Designing a nanobody against Marfavirus Rz1

The target is the outer membrane lipoprotein Rz1 from Marfavirus, and the sequence used here may cover only one domain of it. The site is a helical stretch with a mix of greasy, polar and charged side chains, together with a neighbouring loop. The binder is a nanobody (VHH) of 122 residues. Every structure and every change in binding described here is computed, not measured.

Target sequence: MKRMISAVCLSLALVGCSQALPEVKPAPRVDATWPDPIKEYQAEWQVHEIDGQKWVGMPFTEFQDFRIWTNDILRYVQQSNNVICYYRAPLKEQKCQ

Starting design: QVQLQESGGGLVQAGGSLRLSCAVSGSSSTVYIMDWYRQAPGKQRELVASLFIGYFTLYADSVKGRFTITRDNAKNTVYLQMNSLKPEDTAVYYCHALTSSKDSVRDYYDYWGQGTQVTVSS

Folding the sequences together gives this model.
């Protein structure tokens, strides 16, 4: 029936935006620092064929550098987990124990 | 100062078993690669077993299938389980810890234990 556009009560959606109460802000926390970056490393892989099968490897002295680099990755992961647990401490999760 | 304390060596009959332990003290935050080496009389020190990144193991061919390296991170202790021992396993066994310096993987520190004697009688 009528063009009673007054039925645009739907246009009252602006109520939701203006009703946000100021939230109590938590106290600023002291931010954890980043773990030291993973040390640089470049592997010098060699490919050899032995008995018709391809092998990938390196001399033992170069493998020592590779081993040390993998240990630094583990260090970074462990320290990163400590940072995660610092920020998640209020949750009291078993994995941070 | 990092210290390595080995234990568990001794005299055992061929075919027997021993478990060596190596406790690392002097740093609570440093992650080490942990190795076992041995030195038989008149021979050079040789790598026996290594554990790195927590899960990767490396064994000398002469001990594969008989020796097992493991780590207890809570105790900061590494073990060498030695089964089916042979007279040729007679040696001083050394614990070895390896870490990088702060600046480079190529500028690294290593530490050695004093060694523990393993003697396998025939």
């Amino acid at each position: 029936m009528k063009r009673m556009i007054s039925a645009v009560c739907l246009s009252l959606a602006l109520v939701g935006c203006s009703q946000a109460l100021p939230e109590v802000k938590p106290a600023p926390r002291v931010d954890a620092t980043w773990p030291d970056p993973i040390k640089e490393y470049q592997a010098e892989w060699q490919v050899h064929e032995i008995d018709g099968q391809k092998w990938v490897g390196m001399p033992f002295t170069e493998f020592q550098d590779f081993r040390i680099w993998t240990n630094d990755i583990l260090r970074y992961v462990q320290q990163s987990n400590n940072v995660i647990c610092y920020y998640r401490a209020p949750l009291k999760e078993q994995k941070c124990q | 100062q990092v210290q390595l304390q080995e234990s568990g060596g001794g005299l055992v009959q061929a075919g027997g078993s021993l478990r060596l332990s190596c406790a690392v003290s002097g740093s609570s935050s440093t992650v080490y690669i942990m190795d076992w080496y041995r030195q038989a009389p008149g021979k050079q020190r040789e790598l026996v077993a290594s554990l790195f990144i927590g899960y990767f193991t490396l064994y000398a061919d002469s001990v594969k299938g008989r020796f097992t390296i493991t780590r207890d991170n809570a105790k900061n202790t590494v073990y060498l389980q030695m089964n089916s021992l042979k007279p040729e396993d007679t040696a001083v066994y050394y614990c070895h810890a390896l870490t990088s310096s702060k600046d480079s993987v190529r500028d690294y520190y290593d530490y050695w234990g004093q060694g523990t004697q393993v003697t396998v009688s025939s």

Residues are numbered sequentially along each chain, without an antibody numbering scheme. At the start, the binder's CDR1 lies against Arg67, Ile68, Asn71 and Leu74 of the target helix, and CDR2 against Phe63, Arg67 and Thr70. CDR3 spans the target's Asp65, Ile68 and Trp69 and reaches Lys39 in its loop. Each step changes the binder and is compared with the incumbent, the best design up to that point.

Step 1 is I53G, in CDR2, and it probably leaves the binder holding the target more tightly. The binder's Ile53 packs against the target's Thr70, whereas glycine only grazes Thr70, Asn71 and Leu74. The binder's Val31 also stops packing on the target's Asn71. A gain with less packing suggests that the branched side chain is an awkward fit, and that glycine lets the loop settle more comfortably against the helix. The edit is carried forward.

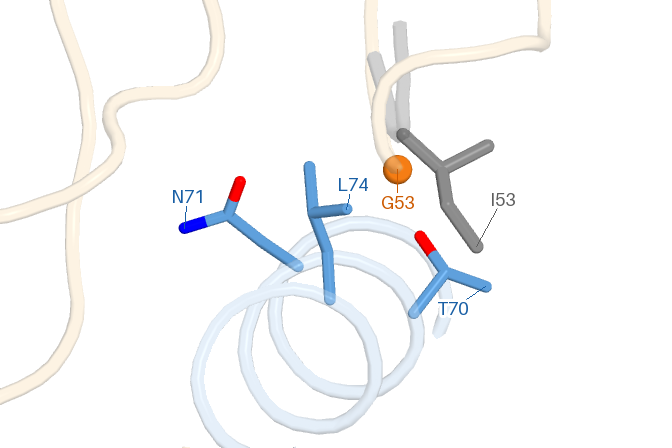
I53G beside the target's Thr70, Asn71 and Leu74, with the old side chain in gray, the new one in orange and target residues in blue. Dashes in these pictures mark polar contacts in a single prediction; the text follows the consensus of the predictions, so the two can differ.

Step 2, V31S in CDR1, gives about the same predicted affinity as the incumbent. The binder's Val31 packs on the target's Leu74 and hydrogen-bonds to Asn71 through its backbone. The smaller, polar serine keeps only a faint contact with Asn71. Valine's contribution appears to be dispensable, but nothing is gained, so it stays.

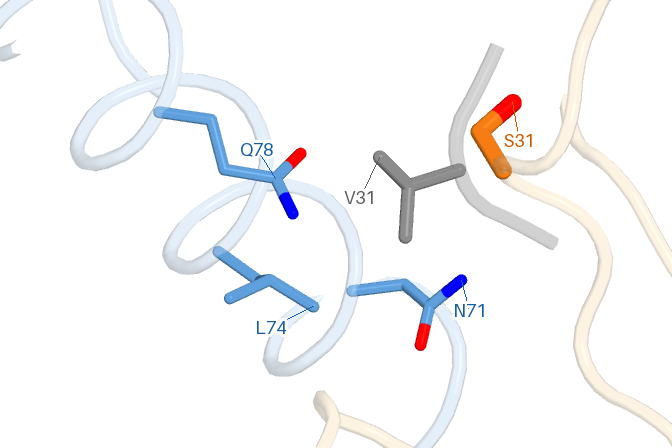
V31S with the target's Asn71, Leu74 and Gln78.

Step 3, D103Y in CDR3, is predicted to make binding no different. Aspartate and tyrosine both just brush the target's Lys39, and elsewhere the binder's Val31 picks up packing on the target's Arg75. Trading a negative charge for an aromatic ring probably matters little because the position is hardly engaged. The edit is dropped.

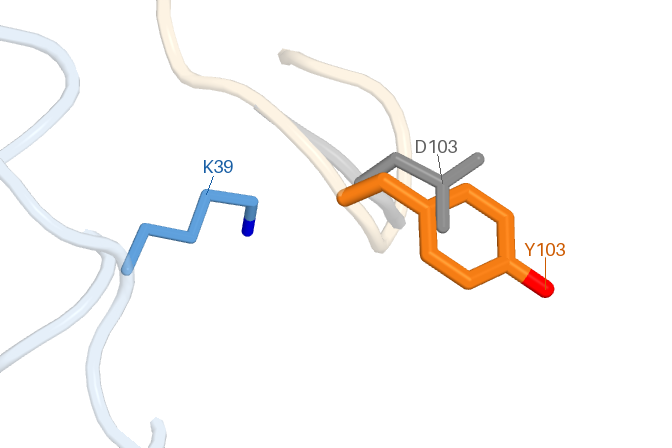
D103Y near the target's Lys39.

Step 4 is D103E, and the takeaway is that modelled binding holds steady. Glutamate keeps the charge and reaches a little farther, yet it forms no salt bridge with the target's Lys39 and remains at the edge of contact. The binder's Val31 again meets the target's Arg75. An opposite charge nearby does not guarantee a pairing, and the incumbent keeps Asp103.

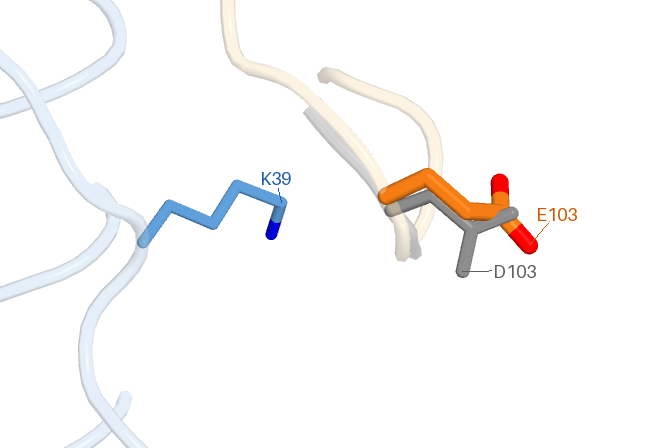
D103E near the target's Lys39.

In step 5, the CDR3 variant Y108K performs better than the incumbent in the predictions. The binder's Tyr108 packs on the target's Ile68. Lysine keeps that contact, adds packing on Gln64 and forms a salt bridge with Asp65. It seems well suited to this spot, since its hydrocarbon stem can cover a greasy side chain while its charged tip reaches the acid. Nearby, the binder's Ser100 gives up its hydrogen bond to the target's Lys39 and packs on Ile68, and the binder's Val105 gains contact with Asp65. Lys108 joins Gly53 in the incumbent.

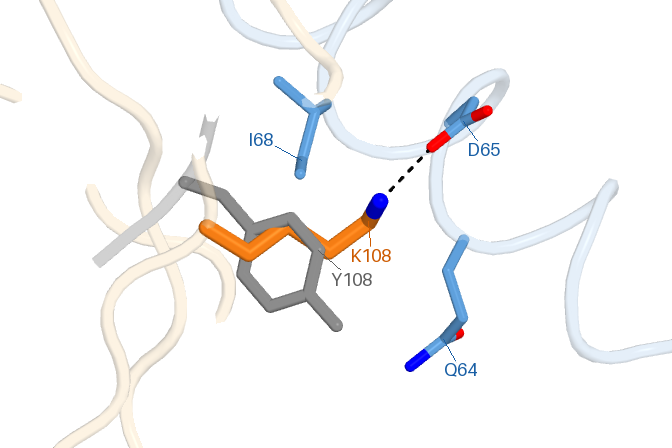
Y108K with the target's Gln64, Asp65 and Ile68.

Step 6, D35Y in CDR1, probably leaves the binder holding the target far less tightly. The binder's Asp35 forms a salt bridge with the target's Arg67, and with tyrosine in its place the complex cannot be modelled with confidence, so there are no new contacts to read. The likely cause is that Arg67 loses its counter-charge, although the bulky ring may also crowd it. Asp35 is retained.

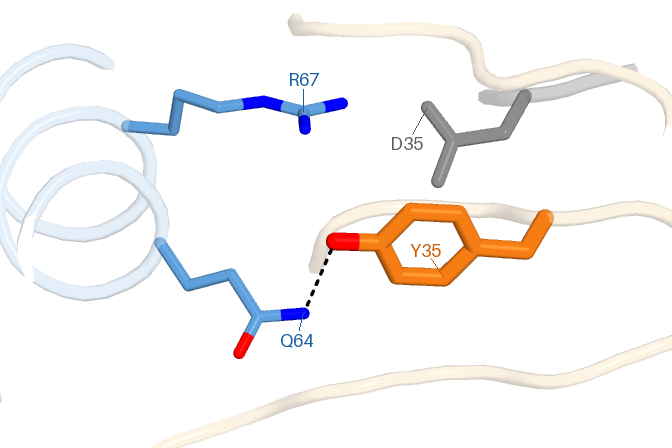
D35Y with the target's Gln64 and Arg67.

Step 7, L98I in CDR3, brings a loss of predicted affinity. Leucine and isoleucine both pack on the target's Ile68, and the visible differences lie elsewhere. The backbone hydrogen bond to the target's Asn71 moves from the binder's Val31 to its Tyr32, and the binder's Phe56 comes away from the target's Thr70. These shifts do not clearly explain the loss. Isoleucine branches closer to the backbone, which may fit less well here, and the incumbent keeps Leu98.

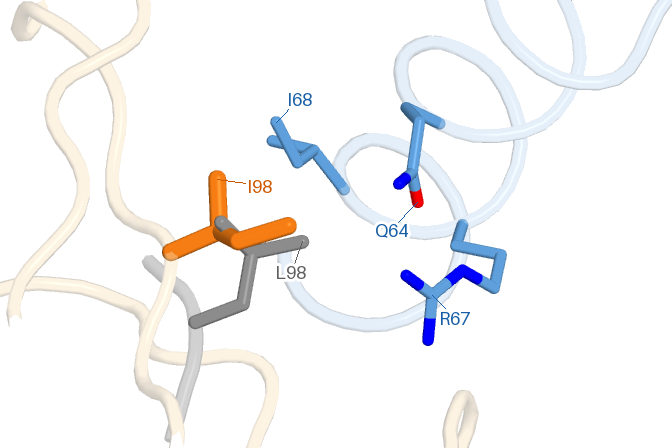
L98I with the target's Gln64, Arg67 and Ile68.

Step 8, F52W in CDR2, is expected to make binding neither stronger nor weaker. The binder's Phe52 packs on the target's Phe63 and Arg67. Tryptophan does the same and adds a hydrogen bond to Thr70, which its ring NH makes possible. The shared aromatic packing is presumably what counts, as the extra bond brings no evident benefit. Phe52 stays.

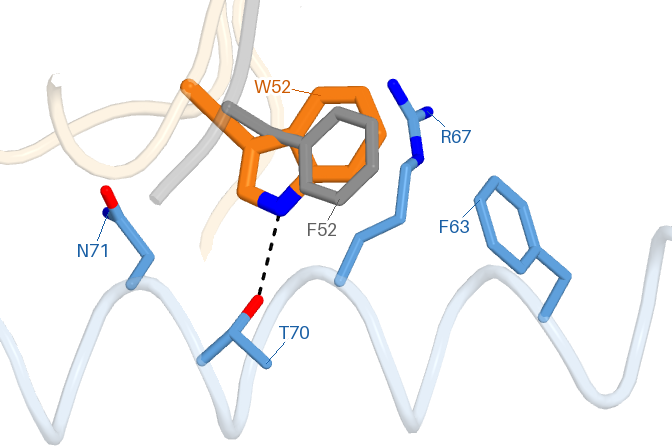
F52W with the target's Phe63, Arg67, Thr70 and Asn71.

For step 9, Y32N in CDR1, the computed result is that binding holds steady. Either side chain makes only slight contact with the target's Asn71. Elsewhere in the binder, Leu98 gains packing on the target's Gln64, Val31 loses its backbone hydrogen bond to Asn71, and Val105 loses its packing on Asp65. The tyrosine ring seems to do little at the interface, but the edit offers no advantage and is dropped.

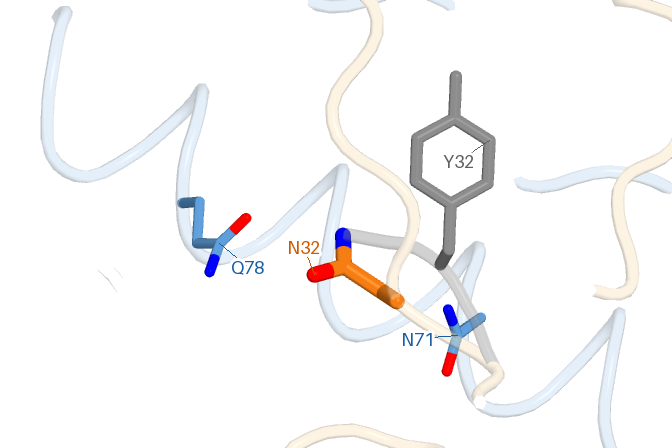
Y32N with the target's Asn71 and Gln78.

In step 10, the CDR3 variant S104R is predicted to perform on par with the incumbent. Despite its length and charge, arginine merely skims the target's Lys39, as serine does, and the binder's Lys108 stops packing on the target's Gln64. Like position 103, this position appears to sit at the rim of the interface. Ser104 remains.

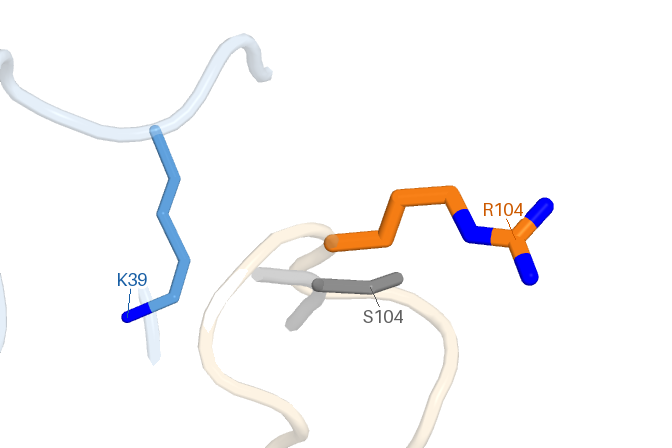
S104R near the target's Lys39.

Step 11, I33P in CDR1, probably tightens the binder's hold on the target. Proline packs on the same target residues as isoleucine: Arg67, Ile68 and Asn71. Elsewhere in the binder, Leu98 gains packing on the target's Gln64, Ser100 recovers its hydrogen bond to Lys39, and Phe56 leaves Thr70. The unchanged partners at position 33 do not explain the gain, but proline's compact ring may fit more snugly or hold the loop in a useful shape. Pro33 is carried forward with Gly53 and Lys108.

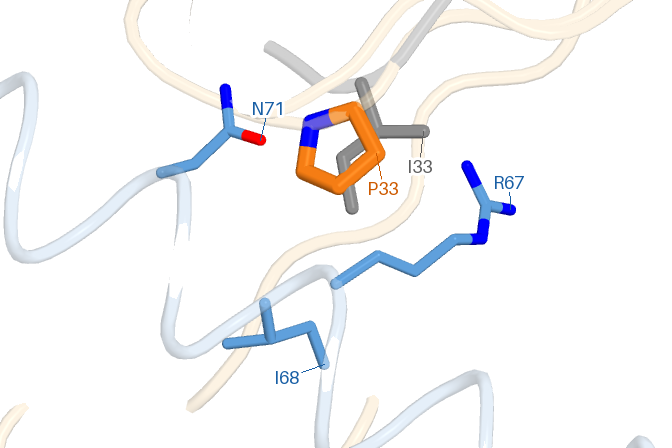
I33P with the target's Arg67, Ile68 and Asn71.

Step 12 combines V31S in CDR1 with R106Y in CDR3, and the pair gives a gain in predicted affinity. The binder's Val31, by now packing on the target's Leu74 and Arg75, becomes a serine that only grazes Asn71. The binder's Arg106 has a salt bridge with the target's Asp65 in the starting design but scarcely reaches it in the incumbent. Tyrosine packs on Asp65 and on the target's Tyr41, and hydrogen-bonds to the backbone of Gln42, linking the target's helix and loop. That makes it the more plausible source of the gain, especially as V31S is neutral in step 2. However, that step uses an earlier design and R106Y is never tried alone, so the credit belongs to the pair. Both edits enter the incumbent.

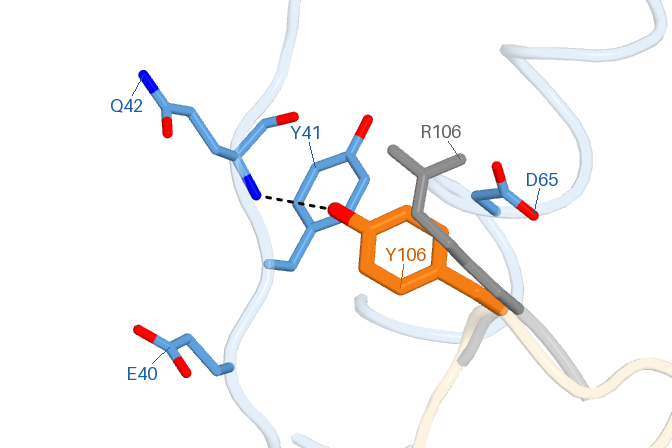
R106Y with the target's Glu40, Tyr41, Gln42 and Asp65.

Step 13, K102R in CDR3, makes no real difference to modelled binding. The binder's Lys102 lightly touches the target's Asp36 and Lys39, while arginine forms a salt bridge with Asp36. A charge pair at the edge of an interface may be worth little because water competes for both partners. The edit is not kept.

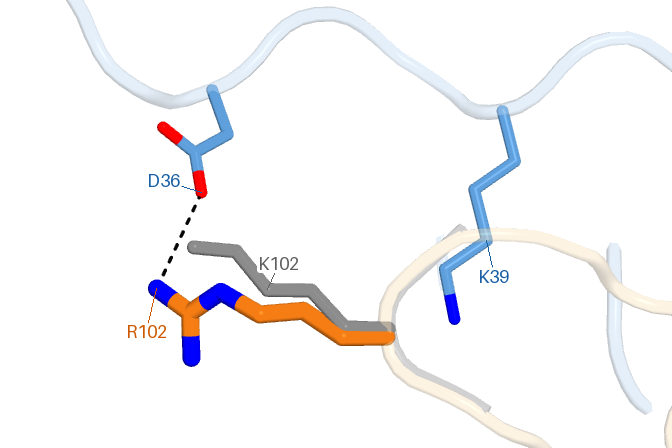
K102R with the target's Asp36 and Lys39.

Step 14 pairs Y55D in CDR2 with K102R, and the upshot is that predicted binding holds steady. Neither tyrosine nor aspartate at position 55 has a consistent contact with the target. This time the binder's Arg102 only brushes the target's Lys39, so its salt bridge to Asp36 looks unreliable. The binder's Ser50 also loses its hydrogen bond to the target's Arg67, at no apparent net cost. Neither edit is adopted.

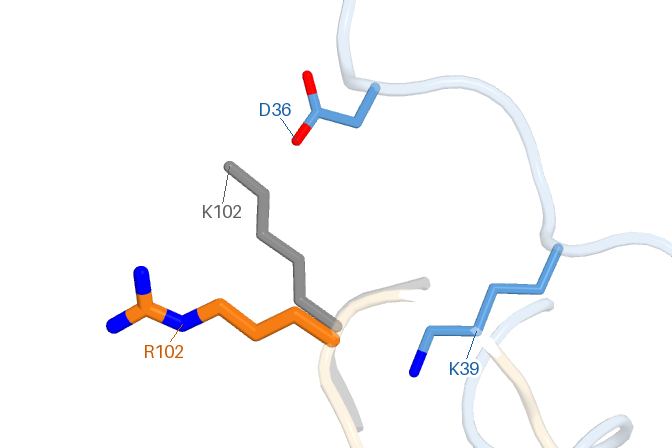
K102R, one of this step's edits, with the target's Asp36 and Lys39.

In step 15, the variant with P33L in CDR1 and G53I in CDR2 is predicted to perform worse than the incumbent. Leucine keeps proline's packing on the target's Arg67, Ile68 and Asn71. The binder's Gly53, however, by now makes backbone hydrogen bonds to the target's Thr70 and Asn71, and isoleucine replaces these with packing on Thr70. The binder's Thr30 and Tyr32 also lose their backbone bonds to Asn71, and its Ser50 loses the bond to Arg67, although its Phe52 gains packing on the target's Phe66. In line with steps 1 and 11, larger side chains may keep these loops from lying close to the helix, but the loss cannot be divided between the edits. Pro33 and Gly53 stay.

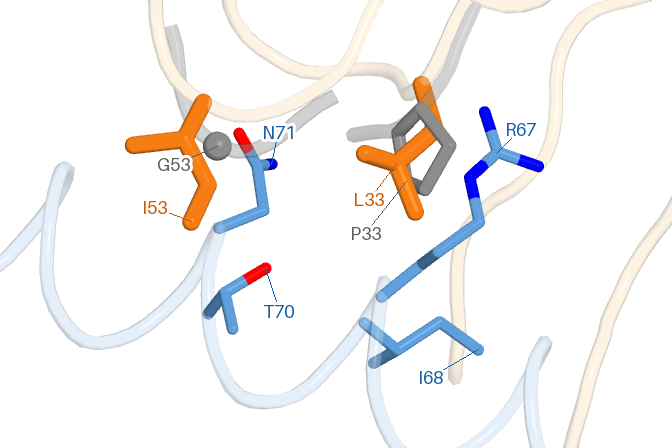
P33L and G53I with the target's Arg67, Ile68, Thr70 and Asn71.

Step 16, T30S in CDR1, probably leaves the binder holding the target just as tightly. Threonine and serine both hydrogen-bond to the target's Asn71 through the backbone, so removing a side-chain methyl group would be expected to change little. The incumbent keeps Thr30.

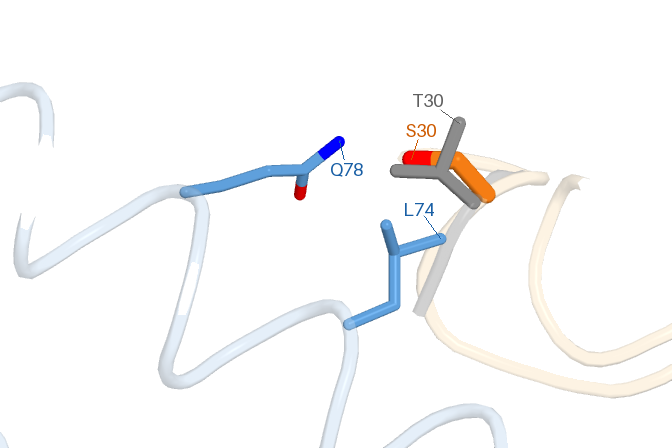
T30S with the target's Leu74 and Gln78.

The best design overall is the one from step 12, carrying V31S, I33P, I53G, R106Y and Y108K. It is predicted to bind far better than the starting design, though confidence in its modelled interface is only moderate.

Final design: QVQLQESGGGLVQAGGSLRLSCAVSGSSSTSYPMDWYRQAPGKQRELVASLFGGYFTLYADSVKGRFTITRDNAKNTVYLQMNSLKPEDTAVYYCHALTSSKDSVYDKYDYWGQGTQVTVSS

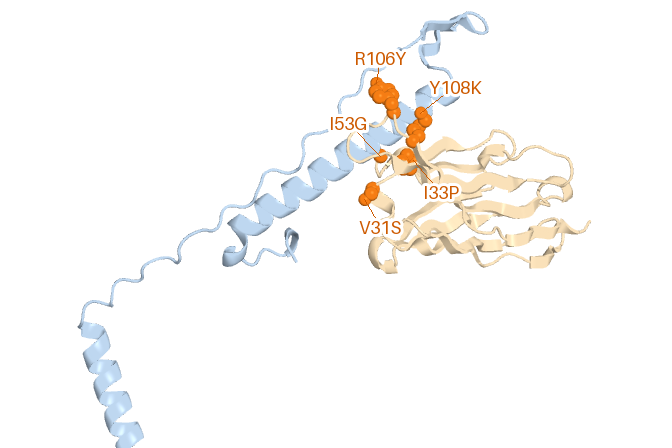
The whole final complex, with the target in pale blue, the binder in pale orange and the side chains that differ from the start as orange spheres.

For this target, the predictions favor a binder that surrounds Arg67 of the helix, with the binder's Asp35 as counter-charge and an aromatic ring at position 52 covering both that arginine and the target's Phe63. They favor compact residues beside the target's Thr70 and Asn71, namely Pro33 and Gly53, in a design where the CDR1 and CDR2 backbones supply the hydrogen bonds. The binder's Leu47 and Leu58 add packing on the target's Phe60 and Phe63, though neither is varied.

In CDR3, the predictions favor Leu98 against the target's Ile68 and a long, positive side chain, Lys108, that crosses Ile68 to reach Asp65. Tyr106, supported only together with Ser31, extends the contact to the target's Tyr41 and Gln42, beside the untested Val105. The changes that weaken predicted binding are tyrosine in place of Asp35, isoleucine in place of Leu98, and a return to bulky aliphatic side chains at positions 33 and 53. The edits tried at binder positions 30, 32, 55 and 102 to 104 bring no predicted gain, even when one adds a salt bridge at the rim.